# Reshaping a nanobody against an IrrE N-terminal-like protein

The starting design is a nanobody (VHH) that the model cannot place with confidence on its target, an IrrE N-terminal-like domain-containing protein from Secundilactobacillus.

Target: MNDYLEAMLNFAFDHNISCQLTNVLSIHTPSGAYPQERRLVINTSWYKPNQLPFIAAHEISHILHEDDGILYFHTDSTRSIEGSADRAAVALLVDEYHKRNDEIPNYVNFMRDFEIPASLEDVVKKELRNQYM

Starting nanobody: QVKLEESGGGLVQAGRSLRLSCAASEHLFSRLIQGWFRQAPGKERESVAVIIVGLVMTSYADSVKGRFTISRDNAKKTLYLQMNSLKPEDTAVYYCAADAGTYTTDISWGQGTQVTVSS

The predicted pose of the binder on its target:
Amino acid sequence: MNDYLEAMLNFAFDHNISCQLTNVLSIHTPSGAYPQERRLVINTSWYKPNQLPFIAAHEISHILHEDDGILYFHTDSTRSIEGSADRAAVALLVDEYHKRNDEIPNYVNFMRDFEIPASLEDVVKKELRNQYM
Amino acid sequence: QVKLEESGGGLVQAGRSLRLSCAASEHLFSRLIQGWFRQAPGKERESVAVIIVGLVMTSYADSVKGRFTISRDNAKKTLYLQMNSLKPEDTAVYYCAADAGTYTTDISWGQGTQVTVSS
């Protein structure tokens, strides 16, 4: 299991979030969140496996923000609640990265390594600066 | 804990239909991810139809789309697989399955039921 994915799952556990992992879904079936039940589903067969930590952080953020309804991970989504979850997910990942790495990463490499959508470039830059000062 | 118990398999001619049933304990029927898998001789077990209960979402293998339908009966705590327009390549042991809980990819499996489709 990816060390960063494990860290996101531990974070979820510490916040009383139920995580359902599955490898029996299609490689294109999105992960999702059920904020009302404080539950998420992570598709570990996802075709971008290095993105799984960001996906987990994103779904966790939906639950912590108490967003309505059932929410699925969408690449390049333009919904307002998705933008808030994206920013929070980047913050969670940068925090975990910072715990393991003293030096600020190159944001291009960071985004490539976690397969963070290109539309979040400014968010990543800002969050890296904020947490590393 | 009561296990998953499949029934309804058998020998059937191509073009015909079968309905598989899976009786589940209350604990297993309450699992979020449930489905049907199959294993043909000499091949790996593959997903056929999966339902994510809370999402009202189903996923089907490409080879069965439009022919097979997964469904549930809450009162009977039973998962179904309706298999229409059966083909010889559908011949396999069919397994009912449910997730084994949170923080694991483990699956609880039934014992399986044989489906054999003849030409």

All structures and binding effects here are predictions, and experiments might show something different. Numbering runs sequentially along each chain, not by an antibody scheme. Each round makes substitutions in the baseline, the best nanobody so far.

## Ile52→Val

Q: What does trimming this CDR2 side chain do?

A: The modelled interface improves, and Val52 enters the baseline. The nanobody now has a defined pose, with Val52 against target Leu25 and Val41. The smaller hydrophobic group may fit there more easily.

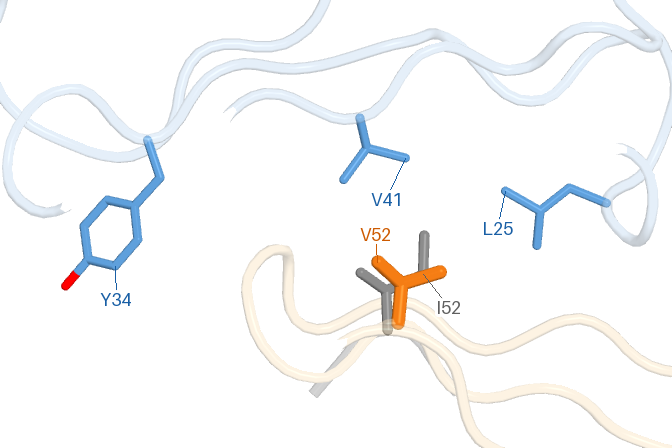
Ile52→Val beside target Leu25, Tyr34 and Val41, with the old side chain gray, the new one orange and the target's residues blue. Only one of the repeated predictions is pictured each time, with dashes for its possible hydrogen bonds; the text counts only contacts that most of the models share.

## Gly54→Arg

Q: How does a long, positive side chain fare in CDR2?

A: Predicted affinity decreases sharply. Gly54 grazes target Tyr34 and Ile70, but with arginine no reliable pose remains. Its length or charge may suit this largely nonpolar spot poorly.

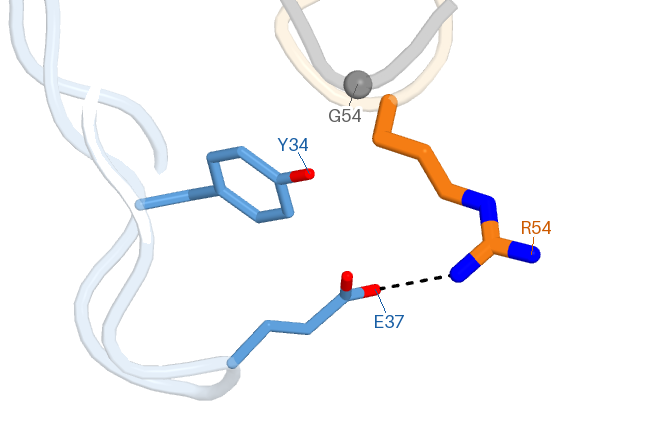
Gly54→Arg near target Tyr34 and Glu37.

## Met57→Ile + Tyr103→His

Q: What follows from changing CDR2 and CDR3 together?

A: The pair underperforms in silico, and its placement is uncertain. In the baseline, Met57 rests on target Thr29 and Tyr72. Tyr103 packs against target Leu9, Phe13 and Cys19, hydrogen-bonds to the backbone of Phe13 and Ile17, and pairs backbone to backbone with Cys19. Histidine may lack that reach, though either substitution could be responsible.

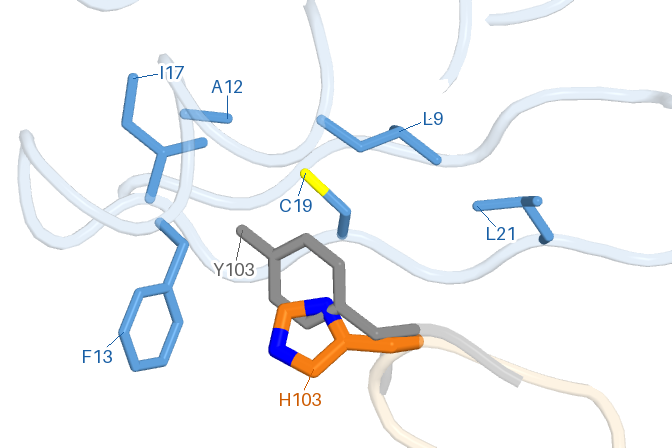
Tyr103→His among target Leu9, Ala12, Phe13, Ile17, Cys19 and Leu21.

## Leu32→Ser + Val56→Tyr

Q: What if CDR1 loses bulk while CDR2 gains a ring?

A: The modelled interface deteriorates badly, leaving no dependable pose. Leu32 lies against target Gln20 and Val41, while Val56 only brushes Ile70 and Tyr72. Serine probably gives up useful packing, but tyrosine's share is unknown.

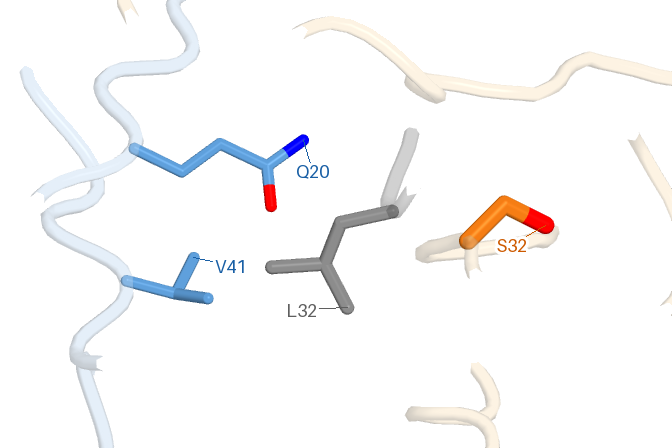
Leu32→Ser beside target Gln20 and Val41.

## Leu32→Asn + Ile33→Gln

Q: Can CDR1 exchange two hydrophobic side chains for amides?

A: Predicted affinity decreases steeply, and the model cannot settle on a pose. Leu32 covers target Gln20 and Val41, and Ile33 covers Gln20 and Thr22. Even these partly polar residues seem to favor nonpolar partners, though neither substitution is tested alone.

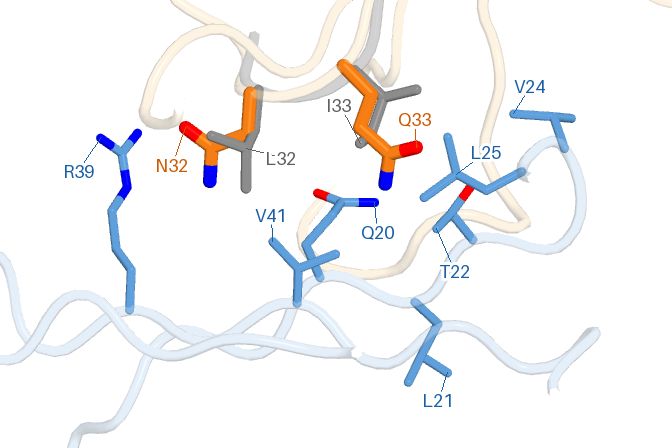
Leu32→Asn + Ile33→Gln, laid onto the earlier pose, near target Gln20, Thr22 and Val41.

## Thr102→Tyr

Q: What does an aromatic ring do here in CDR3?

A: It outperforms the baseline in silico and is kept. Threonine packs only against target Cys19, whereas tyrosine spans Ser18, Cys19 and Gln20. Broader coverage of this strand likely explains the gain.

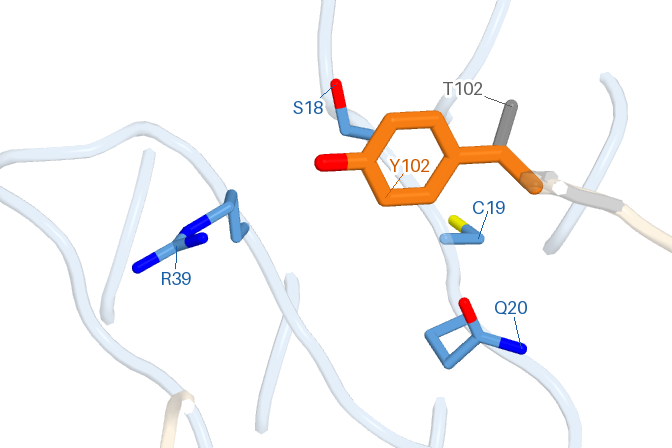
Thr102→Tyr beside target Ser18, Cys19, Gln20 and Arg39.

## Met57→Leu + Ile107→Leu

Q: How do leucines fare in CDR2 and CDR3?

A: Predicted affinity increases, and both are carried forward. Leu57 keeps methionine's contacts with target Thr29 and Tyr72. Leu107 just reaches target Val24, where isoleucine has no lasting contact. Such small differences do not clearly explain the gain.

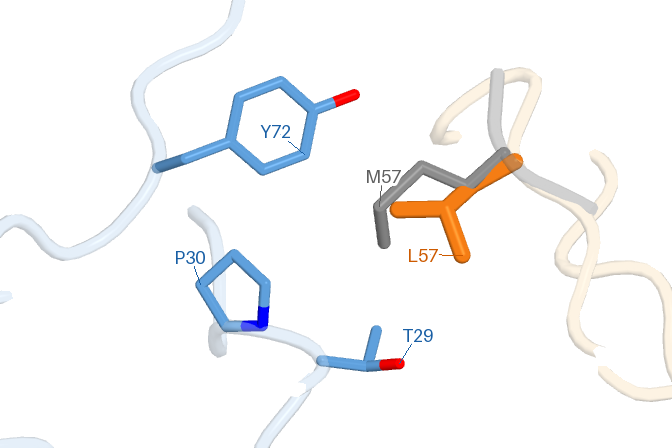
Met57→Leu beside target Thr29, Pro30 and Tyr72.

## Thr104→Pro

Q: What comes of stiffening CDR3?

A: The modelled interface deteriorates. Threonine skims target Gln20 and Leu21, while proline packs against Leu21 and Thr22. Binder Val52 and Ser59 gain contacts, but Ile33, Asp99 and Gly101 lose theirs with target Gln20. The loop may shift at a greater cost than the new packing repays.

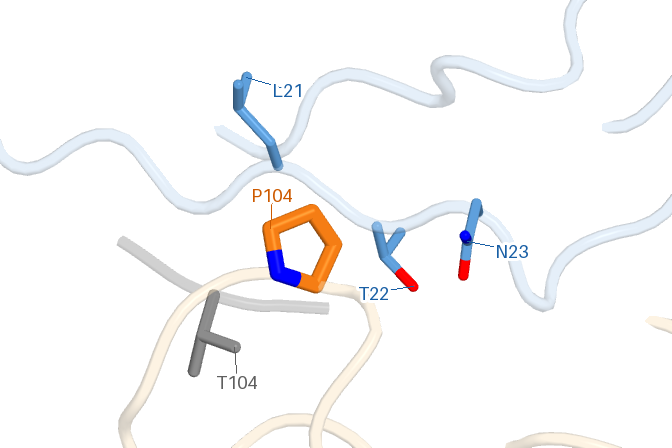
Thr104→Pro near target Leu21, Thr22 and Asn23, with the old binder laid onto the new pose.

## Tyr102→Glu + Thr104→Pro

Q: And if a negative charge accompanies that proline?

A: This variant underperforms by a wide margin in silico. Neither new residue holds a steady contact, and binder Tyr103 loses target Phe13 and Ile17, despite new contacts in CDR2. Proline alone costs less, suggesting that removing Tyr102 from target Ser18–Gln20 adds to the damage.

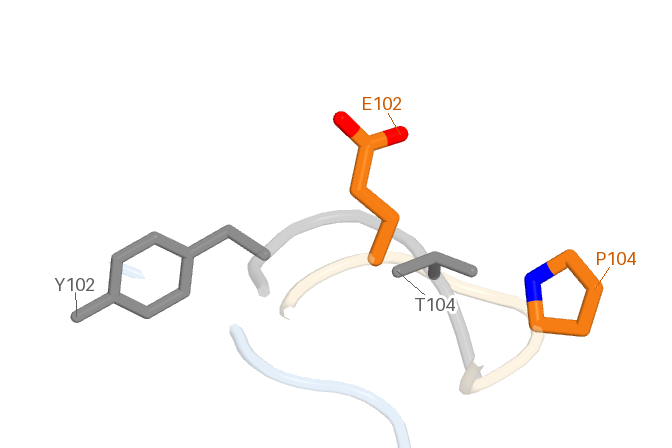
Tyr102→Glu + Thr104→Pro, with the old binder laid onto the new pose and no target residue close enough to draw.

## Tyr103→Arg

Q: Can arginine stand in for this CDR3 tyrosine?

A: Predicted affinity decreases. Arginine keeps target Leu9 and hydrogen-bonds to Asn10, but gives up Phe13, Ile17 and Cys19. The ring and its bonds to the target backbone appear to be worth more.

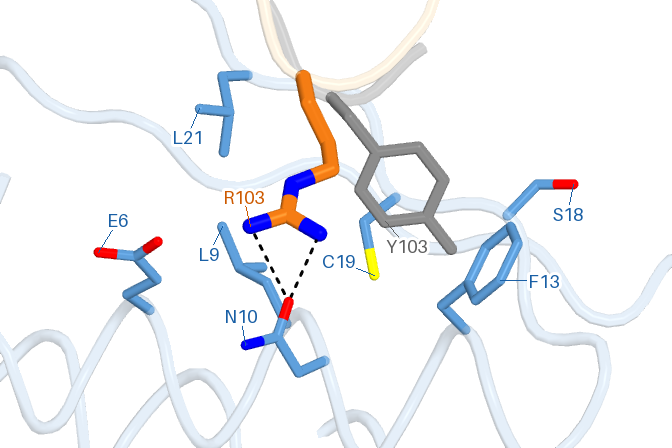
Tyr103→Arg near target Glu6, Leu9, Asn10, Phe13 and Cys19.

## Leu57→Phe + Thr104→Tyr

Q: What happens with a new ring in both CDR2 and CDR3?

A: The modelled interface deteriorates severely, and the pose becomes unreliable. Leu57 sits against target Thr29 and Tyr72, and Thr104 lightly touches Gln20 and Leu21. Either ring might crowd its surroundings.

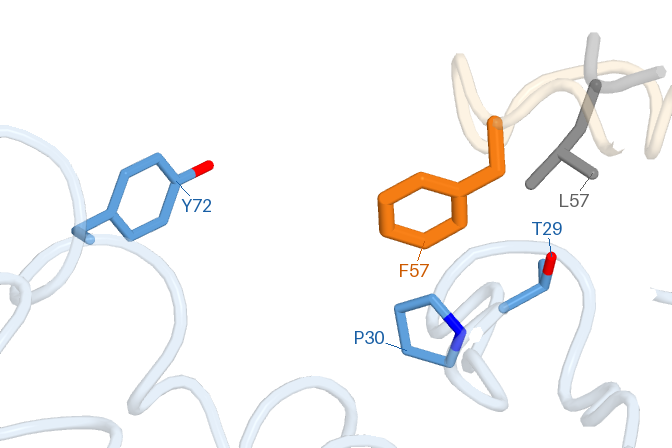
Leu57→Phe beside target Thr29, Pro30 and Tyr72.

## Thr104→Tyr

Q: How does that tyrosine fare alone?

A: It underperforms in silico. Like threonine, it only grazes target Gln20 and Leu21. Binder Val56 and Ser59 gain hydrogen bonds, but Asp99 loses target Gln20, and Tyr102 loses Cys19 and Gln20. As with proline, neighboring contacts seem to pay for the change. The milder drop suggests that Phe57 contributes to the previous round's result.

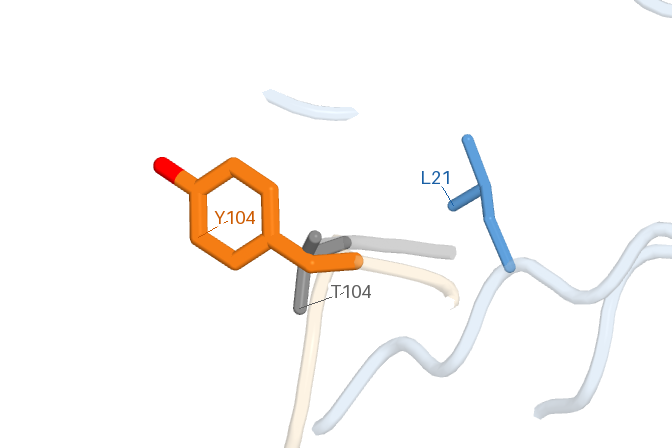
Thr104→Tyr beside target Leu21.

## Gly54→Ile + Ser59→Met

Q: What do two larger hydrophobic residues do in CDR2?

A: Predicted affinity increases, and both join the baseline. Where glycine barely reaches the target, Ile54 packs against Tyr34, Arg39 and Val41. Met59 trades serine's glancing contacts for packing on target Leu25, and Val52 gains Val41. Unlike arginine at 54, these side chains plausibly extend a nonpolar patch, though the credit cannot be divided.

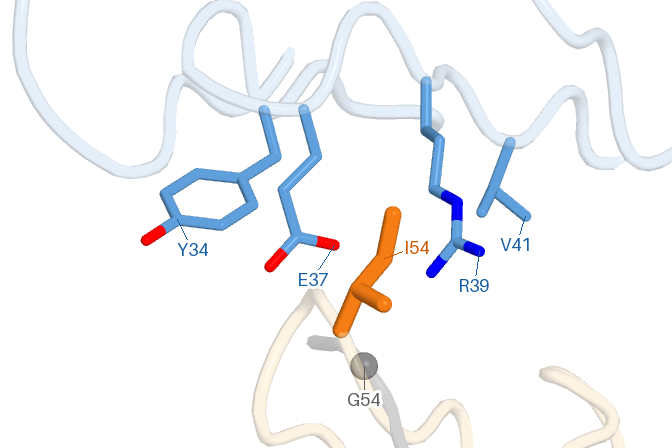
Gly54→Ile beside target Tyr34, Glu37, Arg39 and Val41.

## Val56→Asp + Tyr103→Arg

Q: What if CDR2 takes a negative charge and CDR3 a positive one?

A: The modelled interface deteriorates. Asp56 brushes target Ile70 but, unlike valine, misses Tyr72. Arg103 forms a salt bridge with target Glu6 and contacts Leu9 and Asn10, again abandoning Phe13, Ile17 and Cys19. Binder Thr105 gains a hydrogen bond, while Ser47 and Tyr102 lose theirs. The salt bridge apparently cannot offset the combined losses.

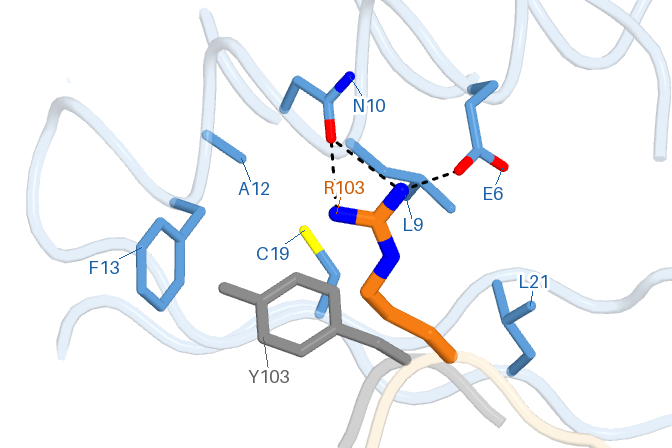
Tyr103→Arg near target Glu6, Leu9, Asn10, Phe13 and Cys19.

## Asp99→Gln + Thr105→Asn

Q: How does CDR3 respond to two amides?

A: Predicted affinity decreases greatly, with no trustworthy pose. Asp99 lies against target Gln20, and Thr105 against Leu21, Thr22 and Asn23. Either replacement could disturb the fit along this stretch.

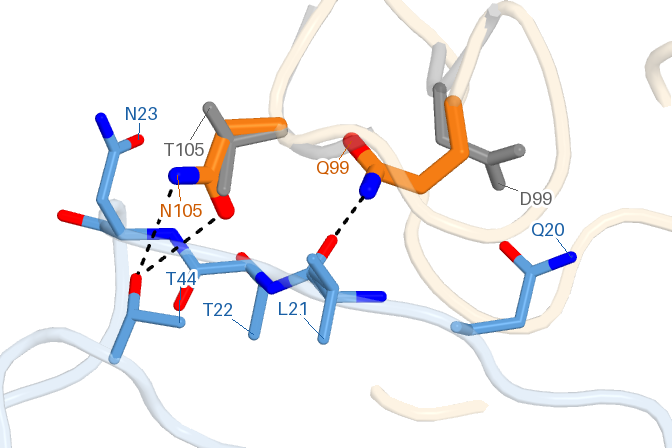
Asp99→Gln + Thr105→Asn near target Gln20, Leu21, Thr22 and Asn23.

## Asp99→Gln + Tyr103→Arg

Q: What if that glutamine is paired with arginine instead?

A: The pair underperforms heavily in silico and cannot be placed reliably. It replaces both Asp99, on target Gln20, and Tyr103, on Phe13, Ile17 and Cys19. Arginine alone retains a pose in an earlier baseline, so suspicion falls on Gln99, though it is never isolated.

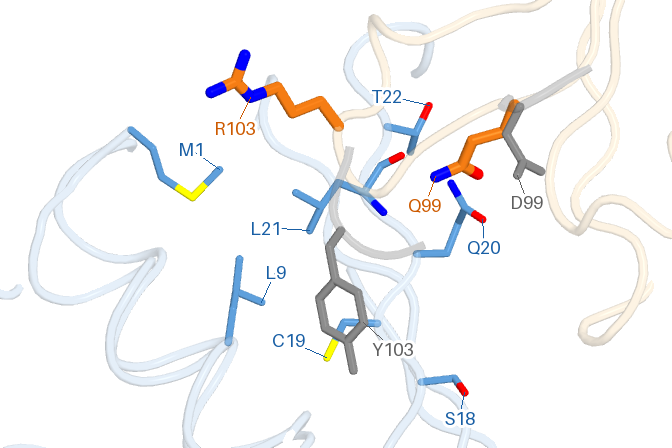
Asp99→Gln + Tyr103→Arg, laid onto the earlier pose, near target Leu9, Cys19 and Gln20.

## What this target wants

The best design carries Ile52→Val + Gly54→Ile + Met57→Leu + Ser59→Met + Thr102→Tyr + Ile107→Leu. It far outperforms the start in silico, with moderate confidence in its predicted interface.

Final nanobody: QVKLEESGGGLVQAGRSLRLSCAASEHLFSRLIQGWFRQAPGKERESVAVIVVILVLTMYADSVKGRFTISRDNAKKTLYLQMNSLKPEDTAVYYCAADAGYYTTDLSWGQGTQVTVSS

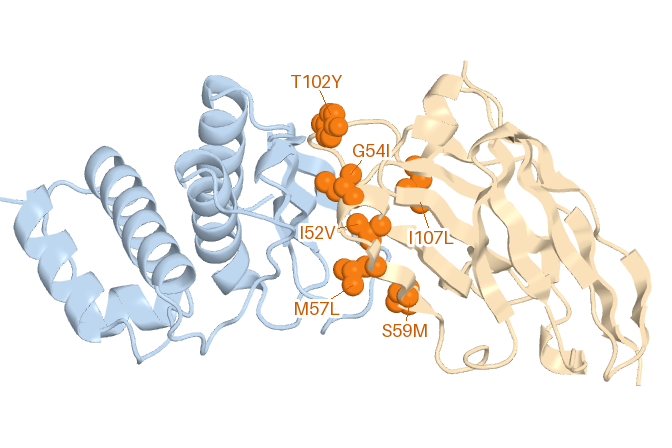
The final complex, with the target pale blue, the binder pale orange and side chains that differ from the start as orange spheres.

The predictions favor a CDR3 that follows the target's Ser18–Asn23 stretch. Binder Tyr102 covers the strand and hydrogen-bonds to target Arg39, while Tyr103 packs on Phe13 and bonds to the backbone of Ile17 and Cys19. The compact Asp99, Thr104 and Thr105 are best retained.

Elsewhere they favor aliphatic side chains. Binder Leu32 and Ile33 cover target Gln20. Val52, Ile54 and Met59 meet the patch formed by target Leu25, Tyr34 and Val41, and Leu55 and Leu57 reach toward Ile70 and Tyr72.

They disfavor arginine at binder position 54 or 103, and proline or tyrosine at 104. Polar replacements at 32 and 33, glutamate at 102, glutamine at 99 and phenylalanine at 57 also look unfavorable, though that evidence comes only from paired substitutions.